Changes to a minibinder against a transglycosylase-like SLT domain protein

The target was a transglycosylase-like protein with an SLT domain, from Betaproteobacteria.

Target sequence: MKTGFSAAALAALLAWTPPVAASGPALQRPLPVPECFELAARRHGLGVPLLRAVAEQESGLDPRAQNRNRDGSSDTGLMQINSRWLPTLARHGIRAEDLWDPCTNVLIGAWILGRNFHAMGRTTRALGAYNAAHPERRERYARQVLARVRVLPLPASPVAPERRLPESK

Starting binder sequence: MKENQKKLKLKMNAFFFGQDFKIFKVTDKSALAVVKEEGKYYLAKYSVKNSGSPEVKEISKEEGEYYWKL

A model of the two together, with the target as the first chain:
Amino acid sequence: MKTGFSAAALAALLAWTPPVAASGPALQRPLPVPECFELAARRHGLGVPLLRAVAEQESGLDPRAQNRNRDGSSDTGLMQINSRWLPTLARHGIRAEDLWDPCTNVLIGAWILGRNFHAMGRTTRALGAYNAAHPERRERYARQVLARVRVLPLPASPVAPERRLPESK
Amino acid sequence: MKENQKKLKLKMNAFFFGQDFKIFKVTDKSALAVVKEEGKYYLAKYSVKNSGSPEVKEISKEEGEYYWKL
């Protein structure tokens, strides 16, 4: 009867983990600053489970995470905001040191992700573009993020990344 | 004082990042910004008591243009 997978069907599938990973009551690590994730998700039309999953993938939910890249750039904080954004951030009154503020970091990361969705649709390609430019790496990243979502995600489109991820509201 | 003003500015800048807005008043207790969106103007206020979204209300074009030029 149901021949196609819909956004609602995937949202209902939950972000199940393999049975091996689900030993005992599986508890997520507490979100740091959960009010900031709710704010950023609402502000940019995202779901909290997705935004949390991106932050888990990027920093393990560590507001103090920092990584240096081979090209001399750095990634800072919960959402691993790349220093290439610093000129744009500065025009908006946000300094490099402000990226250590967890709420600021999450709001900026949510804006970047929302910008990708606006440009490319609410698709796994747009999600993967948060991390990578190459299509294969985008799909791998998107799968990694979606595996962290505790509510079932929409499937990646097999033909094109035009299938829409569910709106959180 | 100065720390409250910096925090209020940062909250406003982070919340409206990527939009057309301008902070036109900051005190120890609140920050005010005018926001343009889709041909409309909004007044946004953060106070030190806000823990989430700023208070936002639509304002007239005339009032919005006045605040925009401050």
């Amino acid at each position: 009867m149901k021949t196609g997978f819909s956004a609602a069907a995937l949202a209902a599938l939950l972000a199940w983990t393999p049975p091996v990973a689900a030993s005992g009551p599986a508890l997520q690590r507490p979100l740091p600053v959960p009010e900031c994730f709710e704010l950023a998700a609402r502000r940019h039309g995202l779901g909290v489970p997705l935004l949390r999953a991106v932050a888990e993938q990027e920093s393990g939910l560590d507001p103090r995470a920092q990584n240096r890249n081979r090209d001399g750039s750095s990634d800072t904080g919960l959402m691993q905001i790349n220093s290439r954004w610093l000129p744009t951030l500065a025009r908006h009154g946000i300094r490099a040191e402000d990226l250590w503020d967890p709420c600021t970091n999450v709001l900026i990361g949510a804006w970047i992700l929302g910008r990708n969705f606006h440009a490319m649709g609410r698709t796994t390609r747009a999600l993967g573009a948060y991390n990578a430019a190459h299509p294969e790496r985008r799909e791998r990243y998107a799968r990694q993020v979606l595996a962290r979502v505790r509510v079932l995600p929409l499937p990646a489109s097999p033909v094109a990344p035009e299938r829409r991820l569910p709106e959180s509201k | 004082m100065k720390e409250n003003q910096k925090k209020l500015k940062l909250k406003m800048n982070a919340f409206f990042f990527g939009q057309d807005f301008k902070i036109f008043k900051v005190t120890d207790k609140s920050a005010l910004a005018v926001v343009k969106e889709e041909g409309k103007y909004y007044l946004a206020k953060y106070s030190v008591k806000n823990s989430g979204s700023p208070e936002v209300k639509e304002i007239s074009k005339e009032e919005g243009e006045y605040y925009w030029k401050l």

Every structure and effect described here was predicted by computer, not measured.

Trial 1. Changing the binder's F to D at position 17 and F to L at position 21 appeared to impair predicted binding severely. F17, in the loop after the first helix, had rested against the target's T88, L89, H92, I94, I108 and W111, while F21, in the first strand, only grazed H92. The variant could not be placed reliably on the target. A charged aspartate on that largely hydrophobic patch was the likelier problem.

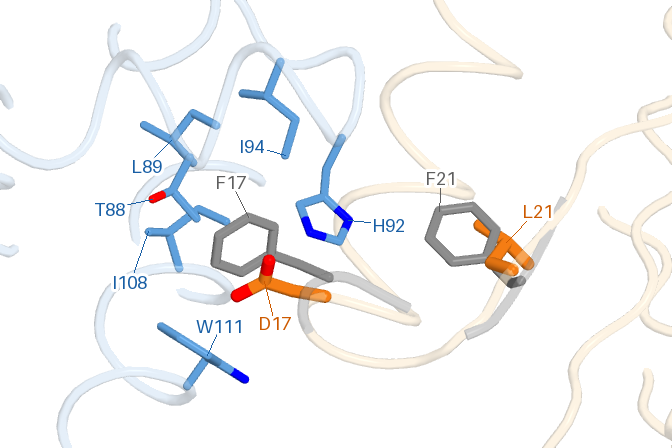
F to D at 17 and F to L at 21, overlaid on the earlier pose near target H92, I94 and W111, with old side chains gray, new ones orange and target residues blue. These views use one predicted model apiece and draw its polar contacts as dashes; the description keeps to bonds found in a majority of the models.

Trial 2. A to Q at position 14 with F to M at position 15 was a probable large impairment. Both sat in the first helix, A14 against the target's T104 and L107, and F15 against L39 and R43. No dependable binding mode emerged. Glutamine may have been too big for alanine's space, and flexible methionine a poor substitute for a flat ring.

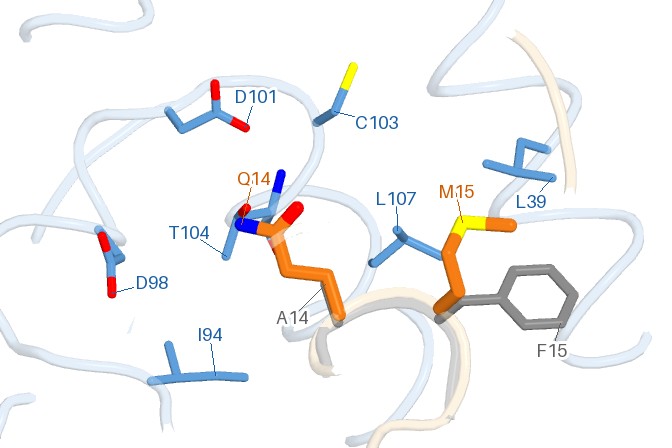
A to Q at 14 and F to M at 15, overlaid on the earlier pose near target L39, T104 and L107.

Trial 3. With A to I at position 14 and F to Y at position 17, predicted affinity fell sharply. The binder's placement again became uncertain. Isoleucine added branched bulk facing the target's T104 and L107, and tyrosine brought a hydroxyl to the patch around I94 and W111. Either could have spoiled a close fit.

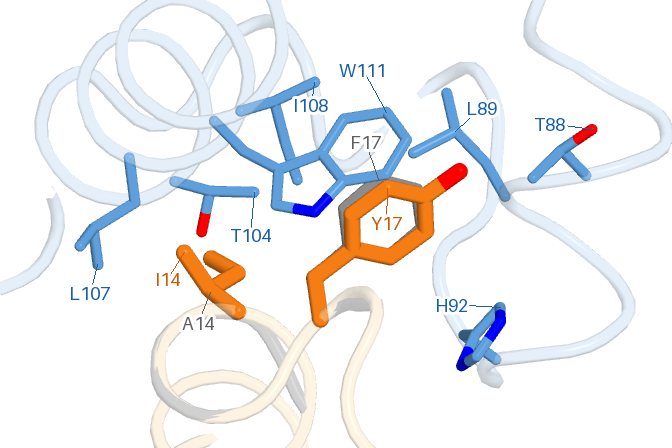
A to I at 14 and F to Y at 17, overlaid on the earlier pose near target H92, T104, L107 and W111.

Trial 4. The binder was altered by L to I at position 10 and F to M at position 17, and its modelled grip loosened. L10, in the first helix, had lain against the target's I94, D98, D101 and T104. Both replacements stayed hydrophobic, so shape may have mattered, but the pose was too uncertain to say what either touched.

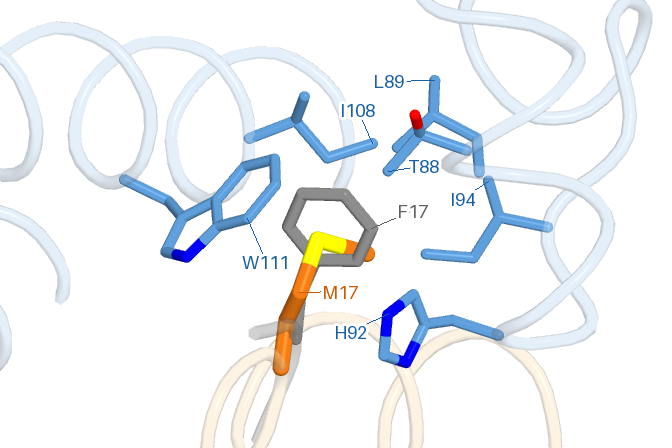
F to M at 17, with target L89, H92, I94 and W111.

Trial 5. Carrying Y to H at position 42 and S to I at position 53, the modelled complex appeared far more stable than the starting one. The binder's position 42, in the third strand, made no lasting target contact before or after. In a loop, S53 had only brushed the target's L39 and R42, whereas I53 settled against that arginine and the pose shifted. Isoleucine can cover the hydrocarbon stem of an arginine, making it the likelier contributor, though it was not tested alone. Both changes were carried forward.

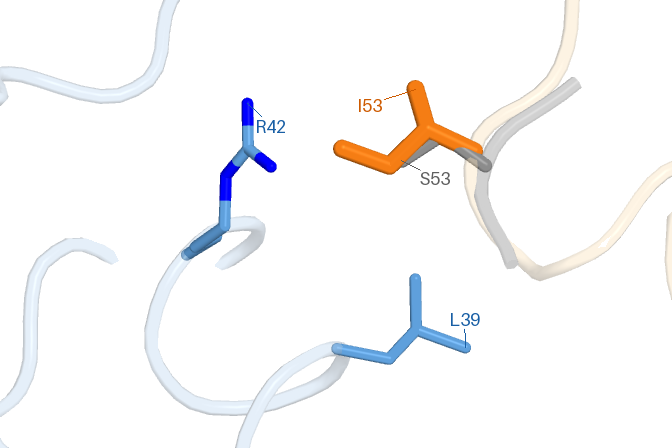
S to I at 53, with target L39 and R42.

Trial 6. Q to E at position 19 and D to E at position 28 appeared to weaken predicted binding relative to the best design so far. The binder's loop residue Q19 had hydrogen bonded to the target's R43, and E19 formed a salt bridge there in a shifted pose. Position 28, also in a loop, had no persistent contact either way. The contacts did not explain the loss, although an exposed salt bridge does not always repay the cost of displacing water.

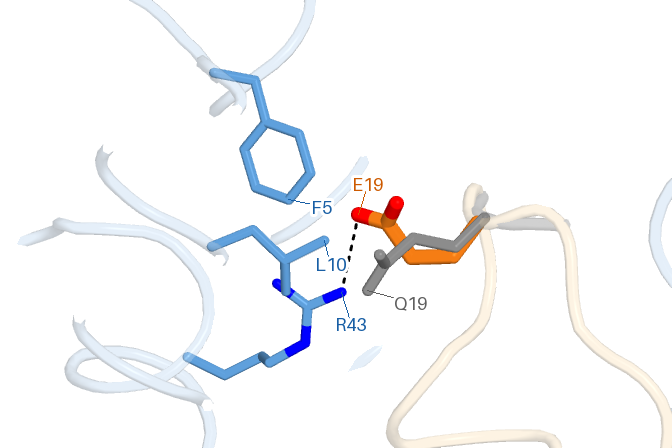
Q to E at 19, with the old binder overlaid on the new pose near target R43.

Trial 7. K to W at position 7 with F to I at position 17 was a probable impairment. Position 7, in the first helix, stayed clear of the target. I17 kept only the target's H92 and W111 from the broad patch that phenylalanine had covered. As the binder shifted, its K11 gained a salt bridge to D101 and its F16 met R43, but its N13 lost the H92 hydrogen bond and the I94 contact, and its I53 left R42. The losses may have outweighed the gains.

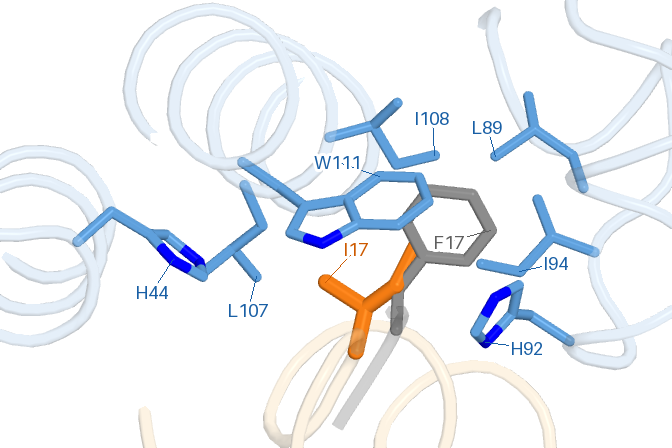
F to I at 17, with target H92, I94, I108 and W111.

Trial 8. After N to R at position 13 and V to K at position 48, computed affinity decreased. N13, in the first helix, had hydrogen bonded to the target's backbone at H92 and G93. R13 kept the G93 bond and the packing on G93 and I94, but lost the H92 bond. The pose moved, bringing the binder's A14 against target L107, while loop position 48 remained out of contact. A short amide may have suited this stretch of backbone better than a long, mobile arginine.

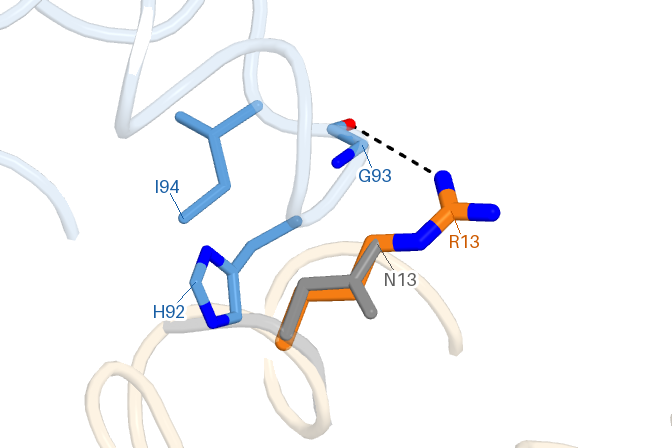
N to R at 13, with target H92, G93 and I94.

Trial 9. The binder received A to E at position 14 and F to I at position 17, and its predicted hold became much weaker. A14 had touched the target's T104. E14 hydrogen bonded to it and reached L107, but put a negative charge near D101. I17 again touched only H92 and W111, and the shifted binder lost its N13 contact with I94 and its I53 contact with R42. Since trial 7 had fared less badly with the same isoleucine, the glutamate's bulk and charge were reasonable suspects.

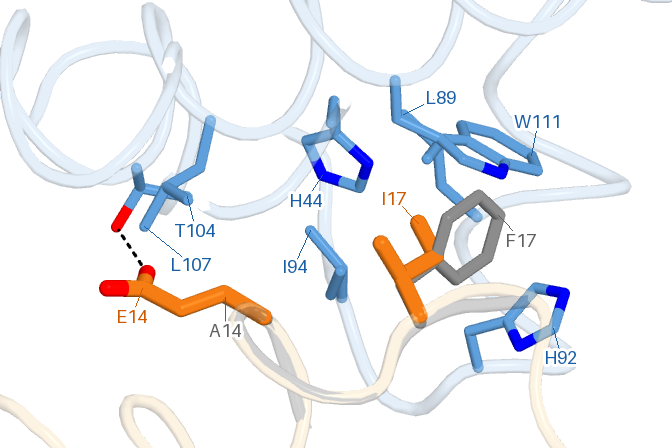
A to E at 14 and F to I at 17, with the old binder overlaid on the new pose near target H92, T104, L107 and W111.

Trial 10. With L to R at position 10 and F to I at position 17, the modelled complex appeared more stable than with the best design so far. L10 had by then touched only the target's D98. R10 formed a salt bridge with it and lay against R95, despite their like charges. I17 kept to H92 and W111. In the shifted pose, the binder's K11 paired with D101 and its F15 traded packing on R43 for C103 and L107, while its N13 lost H92 and I94. Isoleucine at 17 had appeared in two weaker variants, so the arginine, or the combination, probably supplied the gain. Both changes were carried forward.

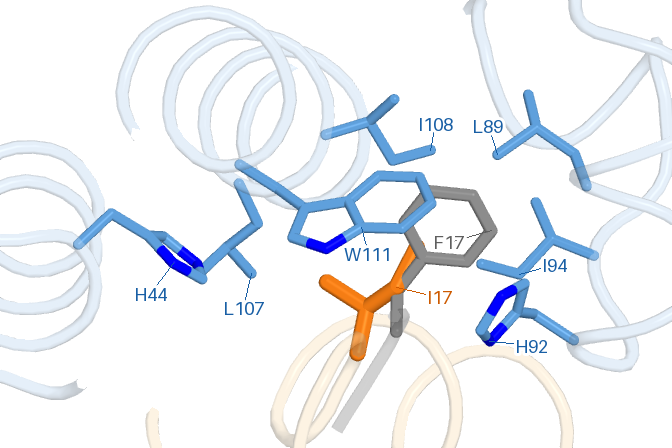
F to I at 17, with target H92, I94, L107 and W111.

Trial 11. I to L at position 17 and V to Q at position 56 appeared to harm predicted binding greatly. L17 added the target's I94 and I108 to H92 and W111, and the binder's A14 also reached I94. However, its F15 lost C103 and its F16 lost R43. In the fourth strand, Q56 gave up valine's faint touch on R43. Wider contact at 17 may have come at its neighbours' expense, though the contacts did not clearly explain so large a drop.

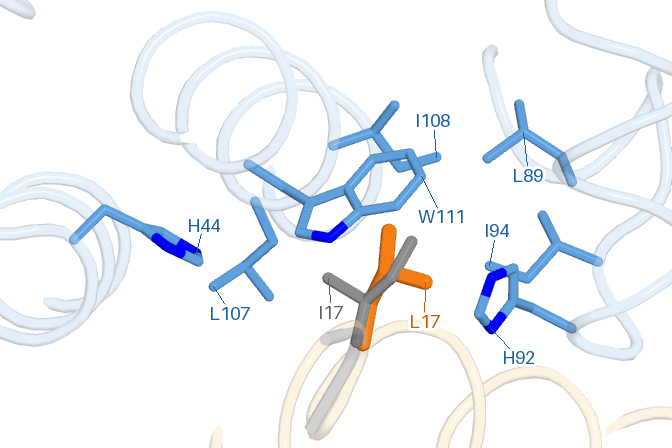
I to L at 17, with target H92, I94, I108 and W111.

Trial 12. F to S at position 15 with I to E at position 17 was a probable severe impairment. F15 had covered the target's L39, C103 and L107, and I17 had met H92 and W111. The variant found no reliable pose. Replacing both hydrophobic side chains with polar ones presumably left too little to bury against these surfaces.

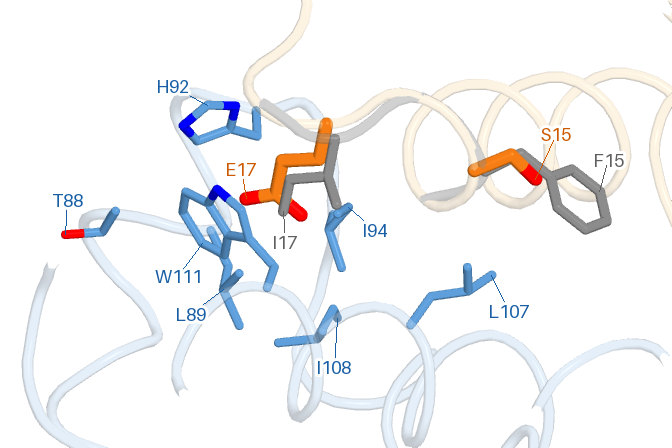
F to S at 15 and I to E at 17, overlaid on the earlier pose near target H92, L107 and W111.

Trial 13. Following R to E at position 10 and F to I at position 15, predicted affinity dropped steeply. E10 reversed the charge pattern, pairing with the target's R95 while facing the like-charged D98. I15 kept L39 and the backbone hydrogen bond to R43, but no longer reached C103 or L107. The binder's N13 also lost G93, and its K6 came near the positive R95. Both the charge reversal and the smaller side chain plausibly contributed.

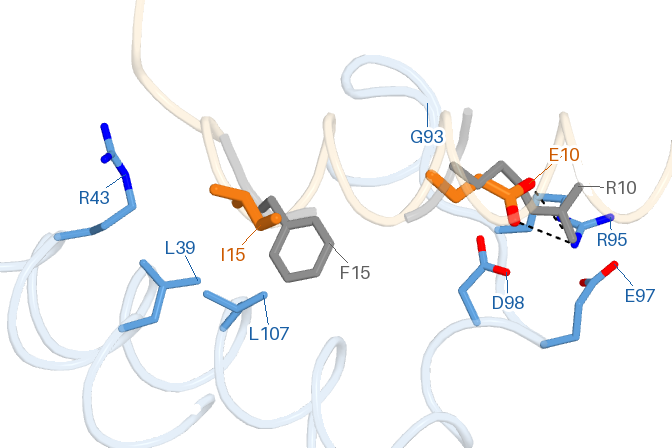
R to E at 10 and F to I at 15, with target L39, R43, R95, D98 and L107.

Trial 14. The binder was altered by A to Y at position 14 and F to N at position 16, and its modelled grip slackened greatly. No trustworthy placement resulted. Tyrosine probably could not fit where alanine had met the target's T104, and asparagine removed the ring at the end of the first helix that had lain on R43.

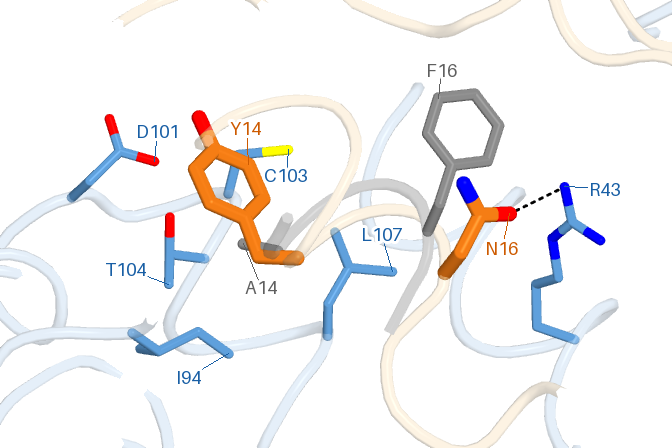
A to Y at 14 and F to N at 16, overlaid on the earlier pose near target R43, T104 and L107.

Trial 15. Carrying G to I at position 52 and I to N at position 53, the predicted complex appeared far less stable than with the best design so far. In the current pose, I53 had rested on the target's E35, C36 and L39, and N53 kept only L39. Position 52 skimmed E35, C36 and C103 before and after. Lost hydrophobic packing was a likely cause, though replacing glycine could also have strained the loop.

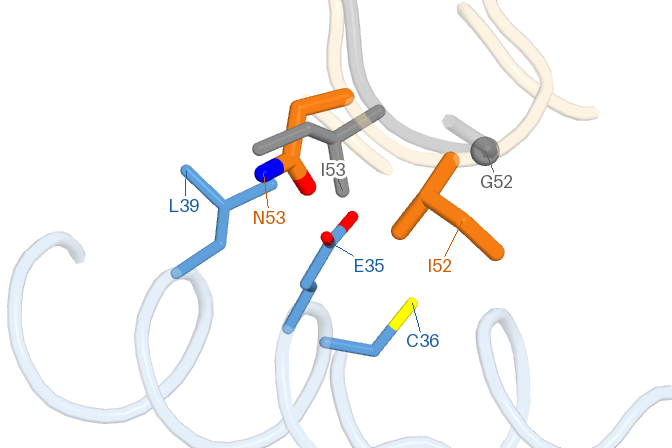
G to I at 52 and I to N at 53, with target E35, C36 and L39.

Trial 16. D to Q at position 20 and V to Y at position 56 appeared to leave predicted binding about the same. Position 20, in the first strand, had no regular target contact, and Y56 only grazed the target's R43, as valine had. Both seemed too peripheral for these replacements to matter, and neither was kept.

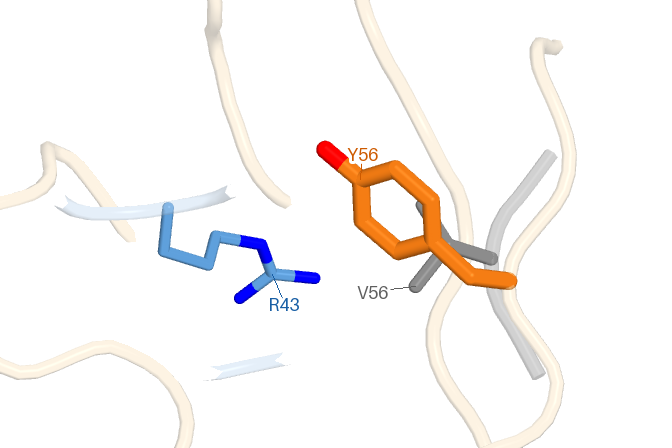
V to Y at 56, with target R43.

Trial 17. R to Q at position 10 with A to V at position 14 was a probable large impairment. Q10 still touched the target's D98 and hydrogen bonded to T104, but the salt bridge was gone. V14 reached I94 and L107 as well as T104. The pose shifted, and the binder's F15 left C103 and L107 for R43, its I17 gained I94, and its N13 lost packing on G93. Valine's extra bulk may have displaced the helix just as the charge pairing was removed.

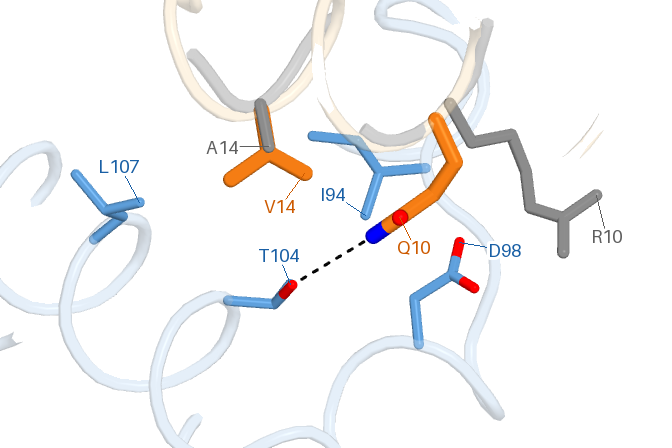
R to Q at 10 and A to V at 14, with the old binder overlaid on the new pose near target I94, D98, T104 and L107.

The best design overall came from trial 10. It carried L to R at 10, F to I at 17, Y to H at 42 and S to I at 53. It was predicted to bind far better than the start, with a confidently modelled interface.

Final binder sequence: MKENQKKLKRKMNAFFIGQDFKIFKVTDKSALAVVKEEGKYHLAKYSVKNSGIPEVKEISKEEGEYYWKL

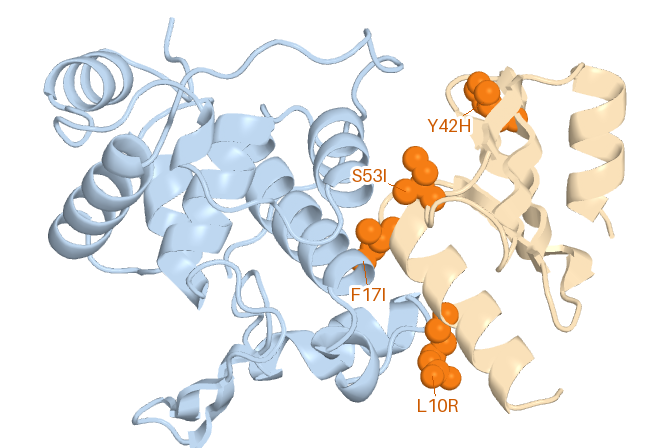
The final complex, with the target pale blue, the binder pale orange and the side chains that differ from the start as orange spheres.

Changes came in pairs, so the preferences at single positions remained inferences. The predictions favored an interface built on the binder's first helix. They favored positive side chains at 10 and 11, facing the target's D98 and D101, asparagine at 13 against the G93 backbone, and a small alanine at 14 against T104. Phenylalanine suited 15, where it covered the target's L39, C103 and L107, and 16, where it lay on R43.

Outside the helix, they favored a hydrophobic residue at 17 against the target's H92 and W111. This was phenylalanine at first, and isoleucine only alongside arginine at 10. Neutral glutamine suited 19, next to target R43, and isoleucine suited 53, against E35, C36 and L39. The binder's E38 also paired with target R163, but was never varied.

The predictions argued against anything larger than alanine at 14, losing the ring at 15, acidic residues at 17, a polar residue at 53, and removing or reversing the charge at 10. An extra contact or salt bridge was not enough in itself, since several variants gained one and were still predicted to bind less well.